The target is a bacterial DUF3786 domain-containing protein.

Target sequence: MPRIDDYIASRALAAQHLREQDPQVVAARGRAEYQICQDQEGLILSYFGRQHWINWPEVAVTYLEGEGEVPIQEQILMLHYLENTKGDPLTGETIDFRQAPGGQFYYSAFVGRAQTPLLKIFGQNLELYRQVAEHMGGELAPLGDVAATYLALPLVPITHVLWKGDEEFEPAVTILFDLSIVTHLPTEDIAAISGMSVYRLMGMARKLMAS

Starting minibinder: MKILSEEEVEEFFEEAEEIIKKIKNPKLRRELEEWFDGLREAWIMYEQGGEDARDIFEIMFDFLKELIEELKK

Folding the sequences together gives this model.
Amino acid sequence: MPRIDDYIASRALAAQHLREQDPQVVAARGRAEYQICQDQEGLILSYFGRQHWINWPEVAVTYLEGEGEVPIQEQILMLHYLENTKGDPLTGETIDFRQAPGGQFYYSAFVGRAQTPLLKIFGQNLELYRQVAEHMGGELAPLGDVAATYLALPLVPITHVLWKGDEEFEPAVTILFDLSIVTHLPTEDIAAISGMSVYRLMGMARKLMAS
Amino acid sequence: MKILSEEEVEEFFEEAEEIIKKIKNPKLRRELEEWFDGLREAWIMYEQGGEDARDIFEIMFDFLKELIEELKK
Repeated sequence: MPRIDDYIASRALAAQHLREQDPQVVAARGRAEYQICQDQEGLILSYFGRQHWINWPEVAVTYLEGEGEVPIQEQILMLHYLENTKGDPLTGETIDFRQAPGGQFYYSAFVGRAQTPLLKIFGQNLELYRQVAEHMGGELAPLGDVAATYLALPLVPITHVLWKGDEEFEPAVTILFDLSIVTHLPTEDIAAISGMSVYRLMGMARKLMAS
Repeated sequence: MKILSEEEVEEFFEEAEEIIKKIKNPKLRRELEEWFDGLREAWIMYEQGGEDARDIFEIMFDFLKELIEELKK
């Protein structure tokens, strides 16, 4: 069960491991941009299209521009990516969640955090999905009835695919990854970052409907 | 949109946890545990001011609350 103390401990451990590494090497490996800002070393990492600053030696994750705190769960995802990736390029081979190591064990988490909310919110309104995806900078893909790919992290594209229902078939969704994702994130984090992709869509949908 | 106090949410979390633990069907229990964990995750993001977490928290909360009320019958 998720608890703030567990997140705090996880973030601290990942930060401790990264602090011991050269930020230039970490940045190159993770396809982030090494920088020196105000006499401080760090890197700029893109996460769902937003730039984040991660400094050394503190390994603190902040937004490069703008206000607010980066949620601890997303900090952990960025730090786990940086510590796990070896820079392996995209393979071009597509997998679903169950094909990841231990995917059957984590499948209910993936369904509950990502697949079910995606279906519940957008399954009856694929045009809303398309509009939201475009506003989020998702790249539409020629899959299903509507599909979009989001670059969650530089080496982690995530693709949502949705099918409308008809008299014979219920609406359906799936989420697809490049096979290389298993070298960048542990499988539990693949479920979590999939959930974050859906959360961001929901937030954007609320903004569009409120305006 | 409901304004939920921290106390109301924590009371619901405690009640839901107890009911879910008693579910005998292991597949159903596990699925509800994962939905509940996702709800806790969204609550933690909401408390930190996460931009999108409020909407998914409210949707997931309402859904789980209705299901728990039905299981109490």

Every structure and binding outcome here comes from computation rather than experiment.

Q: The binder's Glu41 forms a salt bridge with the target's Arg113, and its Gln48 hydrogen-bonds to the target's Gln73 and Ile72 backbone. How would Glu41 to Leu and Gln48 to Arg change the interaction?

A: They are predicted to weaken it, so the starting design remains the baseline, the best design so far. The binder has no reliable placement, perhaps because these polar contacts help locate its second helix.

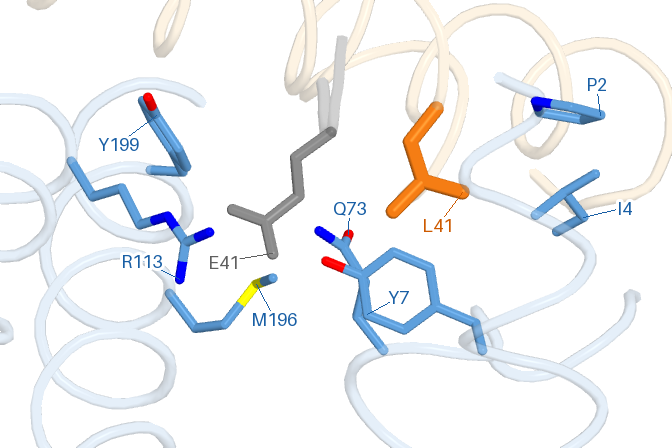
Glu41 to Leu, with the old side chain gray, the new one orange, and target residues including Gln73, Arg113 and Tyr199 blue. Here and below, any dashes link polar atoms that lie close in one sampled model; the discussion ignores those that don't recur across predictions.

Q: Binder Glu34 touches target Ser108 and Arg113, Trp35 rests on Thr116, Ala42 has no steady partner, and Asp55 pairs with Arg206. What is the net effect of Glu34 to Asp, Trp35 to Gln, Ala42 to Val and Asp55 to Glu?

A: A predicted gain in binding, and all four enter the baseline. Asp34 hydrogen-bonds to target Ser108 and the Ala109 backbone, Gln35 adds target Gly112, and Val42 reaches target Tyr199. This closer fit may outweigh the salt bridges lost at positions 34 and 55, though no single mutation can be credited.

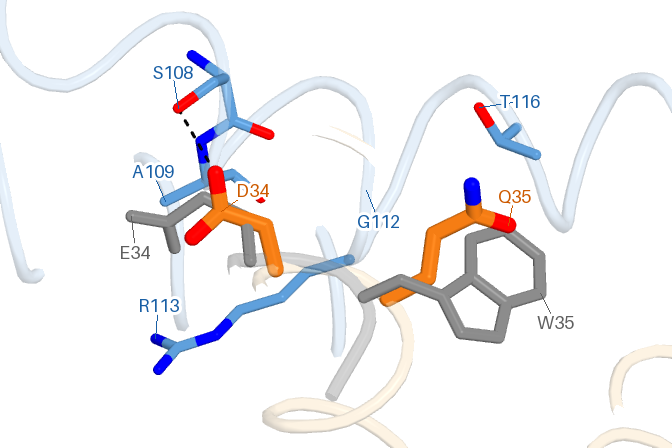
Glu34 to Asp and Trp35 to Gln, beside target Ser108, Ala109, Gly112 and Thr116.

Q: Binder Ile44 lies against target Pro2, Arg3 and Tyr7, Glu51 and Glu58 pair with target Arg50 and Arg206, and Glu66 is free. Does a variant with Ile44 to Leu, Glu51 to Asn, Glu58 to Asn and Glu66 to Asp bind more tightly or more loosely?

A: Far more loosely, by prediction. Leu44 still finds target Tyr7, but the neutral asparagines cannot keep the salt bridges, a plausible source of the loss.

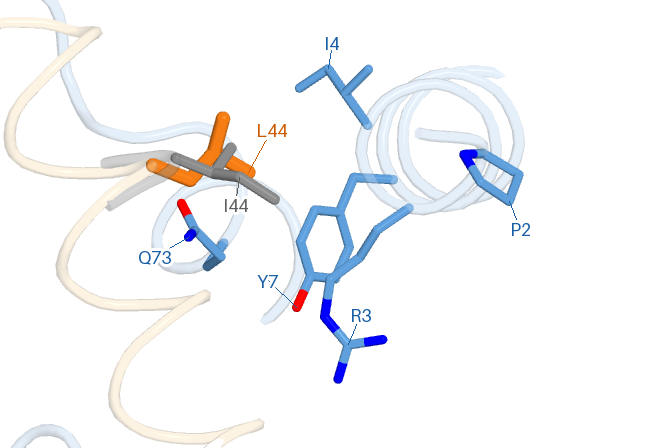
Ile44 to Leu, near target Pro2, Ile4 and Tyr7.

Q: Binder Arg30 and Asp34 hydrogen-bond to target Ser108, while Glu41 and Gln48 hold target Arg113 and Gln73. Does binding improve with Arg30 to Trp, Asp34 to Thr, Glu41 to Arg and Gln48 to Phe?

A: No, predicted binding declines sharply, and no dependable complex emerges. Replacing so much of the second helix's polar face probably removes the bonds that align it.

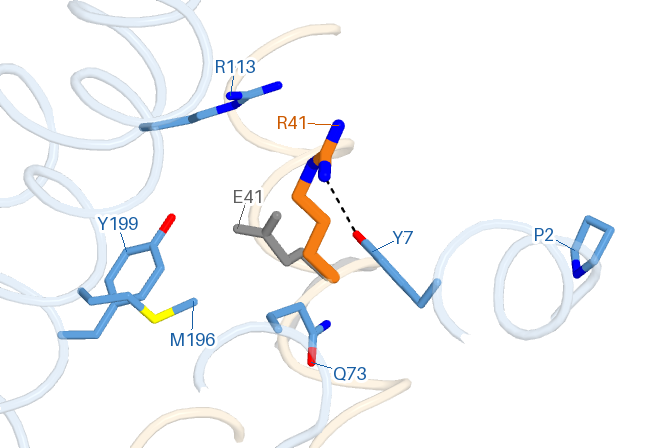
Glu41 to Arg, with target Gln73, Arg113 and Tyr199.

Q: Binder Asp34 bonds to target Ser108, Gly38 grazes Arg113, Ile56 meets Tyr199, and Ile59 sits against Ile121, Met202 and Arg206. How would Asp34 to Leu, Gly38 to Asp, Ile56 to Thr and Ile59 to Trp change the interaction?

A: They would be expected to weaken it. Thr56 bonds to the target's Gly203 backbone and Trp59 reaches its Met209, but Leu34 gives up the hydrogen bonds. Asp38 pairs with target Arg113 as Glu41 loses it, suggesting that the new salt bridge merely replaces an old one.

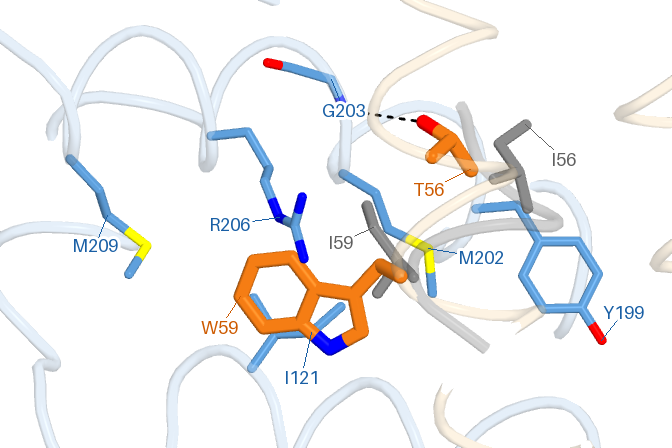
Ile59 to Trp and Ile56 to Thr, among target Ile121, Tyr199, Met202 and Arg206.

Q: Binder Asp34 contacts target Ser108 and Ala109, and Ile56, on the third helix, touches only target Tyr199. What is the net effect of Asp34 to Asn and Ile56 to Met?

A: A large predicted gain, and both are carried forward. Asn34 hydrogen-bonds to the backbone and side chain of target Ser108, while Met56 extends to target Arg200. An amide can donate hydrogen bonds as well as accept them, and methionine is longer and more flexible than isoleucine; either could contribute.

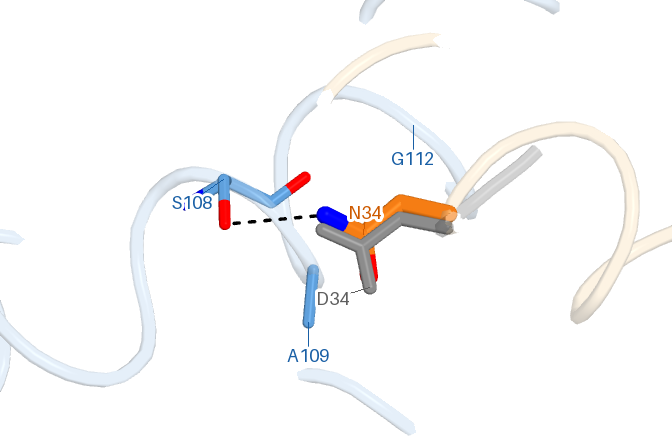
Asp34 to Asn, beside target Ser108, Ala109 and Gly112.

Q: Binder Gln35 rests on target Gly112 and Thr116, Gly38 skims Arg113, Glu55 lies along Gly203, Arg206 and Lys207, and Ile59 meets Ile121 and Met202. Do Gln35 to His, Gly38 to Asn, Glu55 to Tyr and Ile59 to Val tighten or loosen binding?

A: They loosen modelled binding greatly. Asn38 bonds to target Arg113 and Tyr55 finds hydrophobic partners, but His35 makes little contact and Asn34 loses its bonds to target Ser108. A side chain at 38 may disturb the helix's close seating.

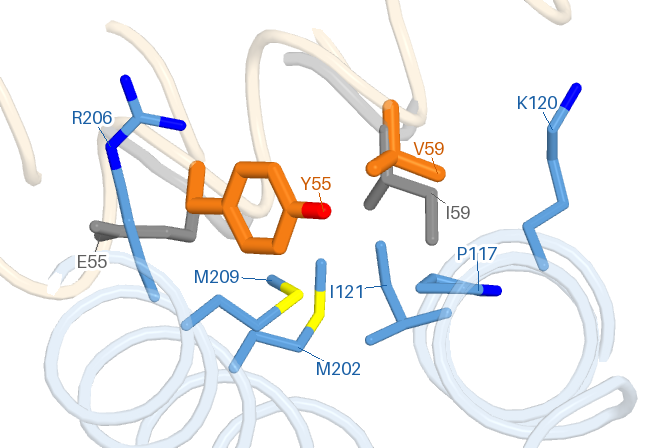
Glu55 to Tyr and Ile59 to Val near target Ile121, Met202 and Arg206, with the old binder laid onto the new pose.

Q: Binder Arg40 touches target Met1 and Pro2, Gly38 lies near Arg113, and Glu55 and Ile59 cover the target helix bearing Met202 and Arg206. Is binding improved by Gly38 to Glu, Arg40 to Glu, Glu55 to Tyr and Ile59 to Leu?

A: No, it is computed to fall steeply. The binder shifts, with Glu38 against target Arg113 and Glu40 paired with target Arg3. Leu59 hardly engages, and Asn34 and Gln35 lose contacts, again suggesting little room at 38.

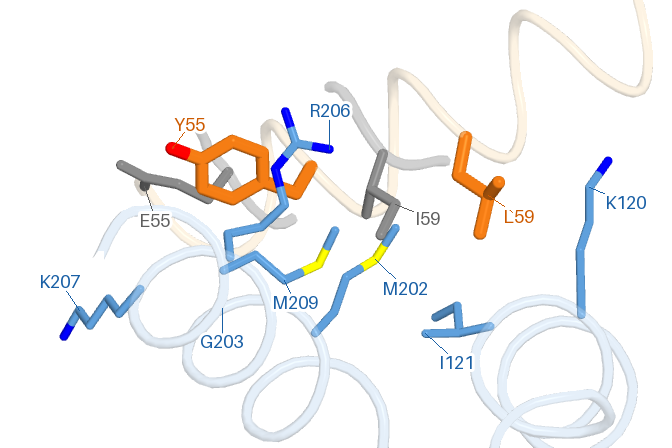
Glu55 to Tyr and Ile59 to Leu, with target Lys120, Ile121, Met202 and Arg206.

Q: Binder Asn34 bonds to target Ser108, Arg40 touches Pro2, Asp52 pairs with Lys207, and Met60 rests on Tyr199 and Met202. How would Asn34 to Thr, Arg40 to Met, Asp52 to Glu and Met60 to Trp affect the interaction?

A: They are predicted to weaken it severely. This step yields no trustworthy arrangement of the complex, so contacts cannot show which mutation is responsible.

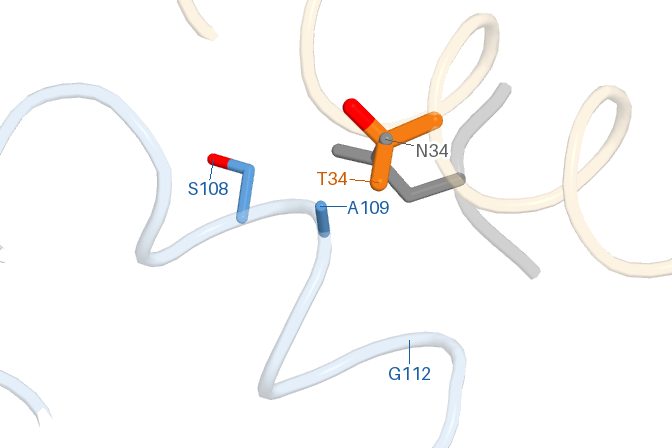
Asn34 to Thr, with target Ser108, Ala109 and Gly112.

Q: Binder Asp37 touches target Pro2, Gly38 skims Arg113, Glu41 bonds to Arg113 and Tyr199, and Glu58 pairs with Arg206. What is the net effect of Asp37 to Asn, Gly38 to Asn, Glu41 to Asp and Glu58 to Pro?

A: A large loss in predicted binding. The binder moves, and the shorter Asp41 keeps target Arg113 but exchanges Tyr199 for Arg3 and Tyr7. Pro58 drops a salt bridge and, lacking a backbone amide hydrogen, may also strain the third helix.

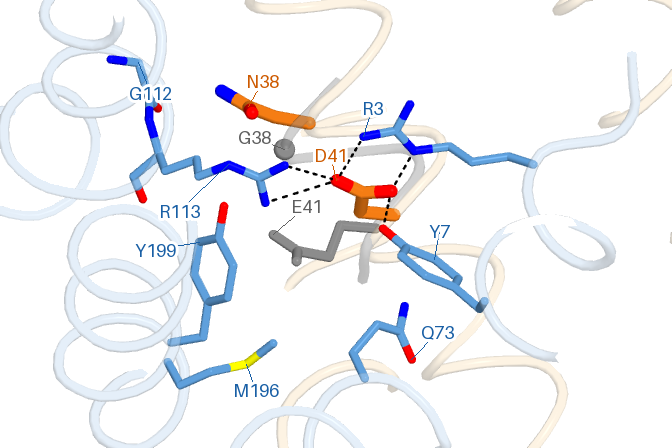
Glu41 to Asp and Gly38 to Asn, among target Arg3, Tyr7, Arg113 and Tyr199.

Q: Binder Ile44 contacts target Pro2, Arg3 and Tyr7, and Ile59 contacts target Ile121 and Met202. With Ile44 to Leu and Ile59 to Val, is binding tighter or looser?

A: Neither; it is predicted to be about the same, and the baseline stays. Leu44 meets target Ile4, Tyr7 and Gln73, and Val59 adds target Arg206. Glu41 loses its salt bridge but gains hydrogen bonds to target Tyr7 and Gln73, so the exchanges may balance.

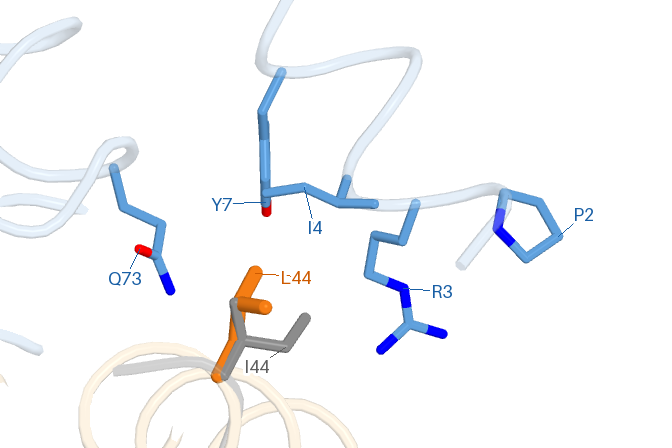
Ile44 to Leu, beside target Ile4, Tyr7 and Gln73.

Q: Binder Ile59 and Met60 share target Met202, and touch target Ile121 and Tyr199 respectively. Does binding improve with Ile59 to Val and Met60 to Tyr?

A: Yes, predicted binding improves, and both join the baseline. Val59 again adds target Arg206, while Tyr60 keeps methionine's partners and reaches target Pro117. The ring's broader packing is the likelier cause, since Val59 brought no gain alongside Leu44, though neither is tested alone.

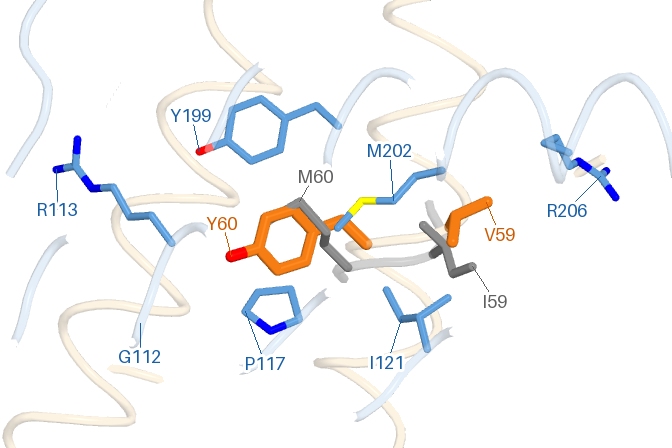
Met60 to Tyr and Ile59 to Val, among target Pro117, Ile121, Tyr199 and Met202.

Q: Binder Asp62 has no lasting contact, and Phe63 leans on target Lys120 and Ile121. How would Asp62 to Glu and Phe63 to Ile change the interaction?

A: They likely wouldn't, according to the prediction, and neither is kept. Ile63 holds the same partners, and Glu62 reaches target Arg206. That salt bridge may add little because the baseline already pairs this arginine with Glu58.

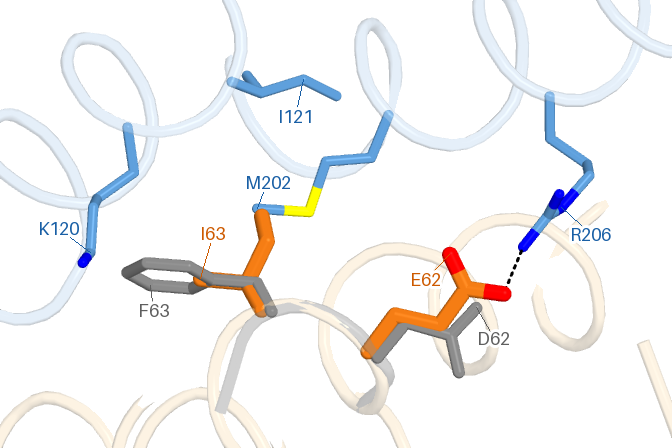
Phe63 to Ile and Asp62 to Glu, near target Lys120, Ile121 and Arg206.

Q: Binder Gln35 touches target Gly112, Glu41 bonds to Arg113 and Tyr199, Tyr60 covers Pro117, and Phe63 meets Lys120 and Ile121. What is the net effect of Gln35 to His, Glu41 to Arg, Tyr60 to Phe and Phe63 to Trp?

A: A net loss in computed binding. His35, Phe60 and Trp63 all find packing, but Arg41 leaves target Tyr199 and places a positive charge beside target Arg113. Repulsion there is a likely contributor.

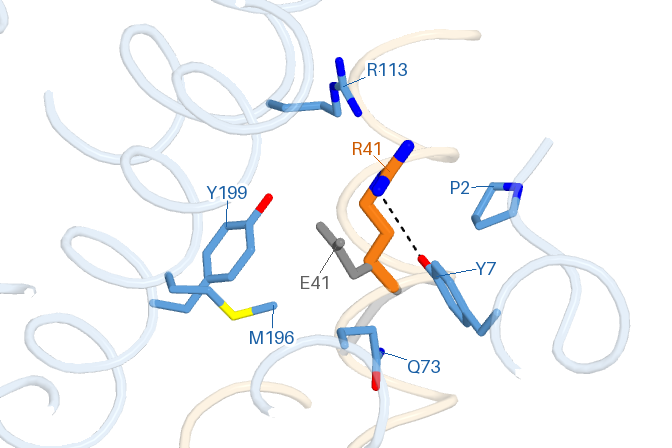
Glu41 to Arg, among target Tyr7, Gln73, Arg113 and Tyr199.

Q: The binder's Met1 grazes target Arg206, Gln48 bonds to Ile72 and Gln73, Glu55 lies along Arg206 and Lys207, and Phe63 meets Lys120 and Ile121. Do Met1 to Glu, Gln48 to Tyr, Glu55 to Thr and Phe63 to Lys make binding tighter or looser?

A: Much looser, as modelled. Tyr48 touches only target Ile4, Lys63 leaves target Lys120, and the binder's loop loses its salt bridges to target Arg50 and Lys207. Losing these along with glutamine's hydrogen bonds probably explains much of the drop.

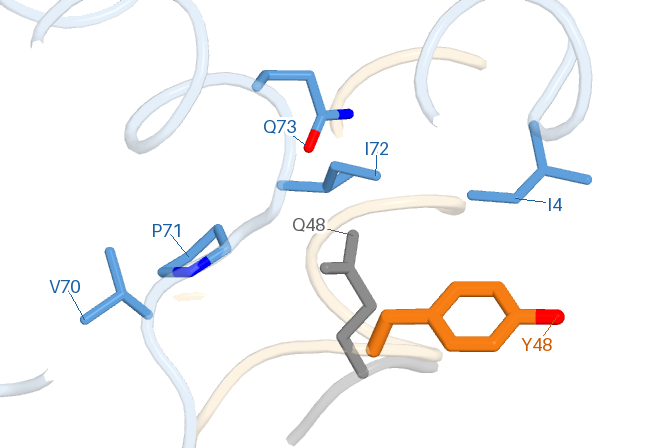
Gln48 to Tyr, with target Ile4, Pro71, Ile72 and Gln73.

Q: Binder Glu41 reaches target Arg113, Met196 and Tyr199, and Phe63 rests on target Lys120 and Ile121. Is binding improved by Glu41 to Asp and Phe63 to Ile?

A: No, a steep decline is predicted. The binder shifts again, with Asp41 retaining target Arg113 but leaving Met196 and Tyr199 for Arg3 and Tyr7. Ile63 was tolerated earlier, which suggests that position 41 needs glutamate's length as well as its charge.

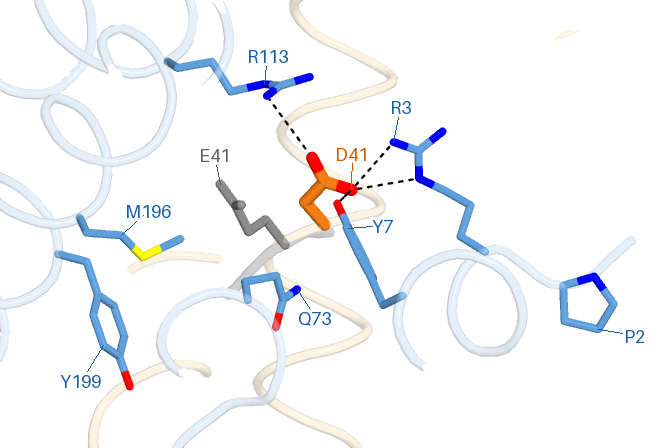
Glu41 to Asp, among target Arg3, Tyr7, Arg113 and Tyr199.

Q: Binder Val42 presses on target Tyr199, and Ile44 on target Pro2 and Tyr7. How would Val42 to Ala and Ile44 to Leu change the interaction?

A: They are expected to weaken it greatly. Leu44 keeps target Tyr7, but Ala42 falls short of target Tyr199. Binder Glu41 also loses that tyrosine, and Glu51 loses its salt bridge. Since Leu44 was tolerated in an earlier step, the missing valine is the stronger suspect.

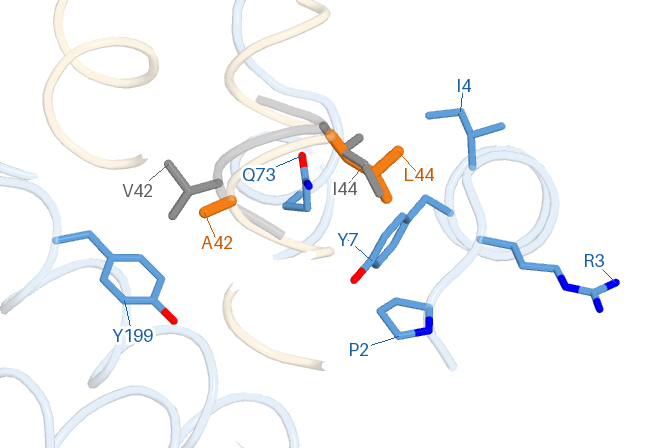
Ile44 to Leu and Val42 to Ala, near target Pro2, Tyr7 and Tyr199.

Q: Binder Arg30 touches target Ser108, Gln48 bonds to Ile72 and Gln73, and Glu55 and Glu58 both meet target Arg206. What is the net effect of Arg30 to Leu, Gln48 to Leu, Glu55 to Phe and Glu58 to Ala?

A: A large predicted loss. Leu30 and Phe55 keep the old partners, but Leu48 lies on target Ile4 and Ile72 without hydrogen bonds, and Ala58 cannot form a salt bridge. Nonpolar contact seems a poor substitute at these sites.

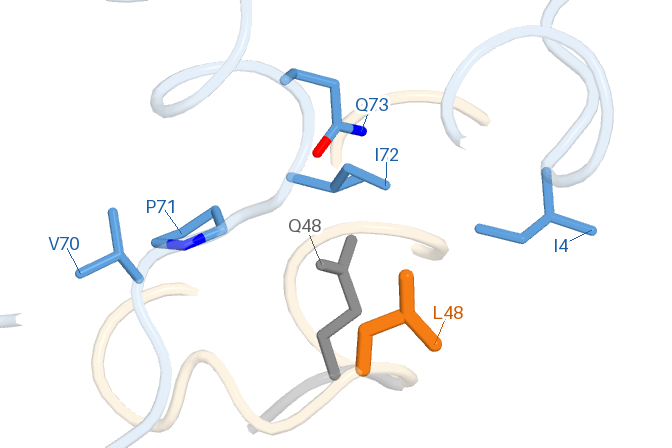
Gln48 to Leu, beside target Ile4, Pro71, Ile72 and Gln73.

The best design overall carries Glu34 to Asn, Trp35 to Gln, Ala42 to Val, Asp55 to Glu, Ile56 to Met, Ile59 to Val and Met60 to Tyr. It is predicted to bind far better than the start, through a confidently modelled interface.

Final sequence: MKILSEEEVEEFFEEAEEIIKKIKNPKLRRELENQFDGLREVWIMYEQGGEDAREMFEVYFDFLKELIEELKK

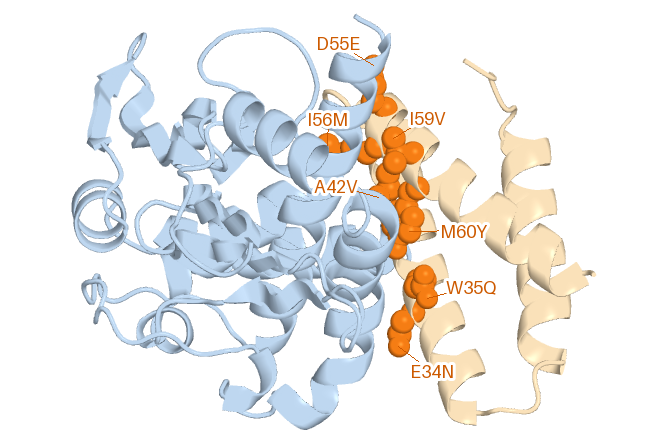
The final complex, with the target pale blue, the binder pale orange, and side chains that differ from the start as orange spheres.

On the binder's second helix, the predictions favor well-placed polar groups: Asn34 for target Ser108, Glu41 for target Arg113 and Tyr199, and Gln48 for target Ile72 and Gln73. They favor covering the target's Tyr199 and its neighbors with binder Val42, Met56 and Tyr60, supported by hydrophobic side chains at 44, 59 and 63, where modest swaps can be tolerated. Acidic residues at binder positions 51, 52 and 58 complement target Arg50, Lys207 and Arg206.

Because the mutations come in groups, these preferences are inferences. Still, the predictions argue against enlarging Gly38, shortening Glu41 or changing its charge, shrinking Val42, replacing Gln48, or neutralizing Glu58. New contacts alone do not ensure better predicted binding, especially when the binder shifts and gives up those it already has.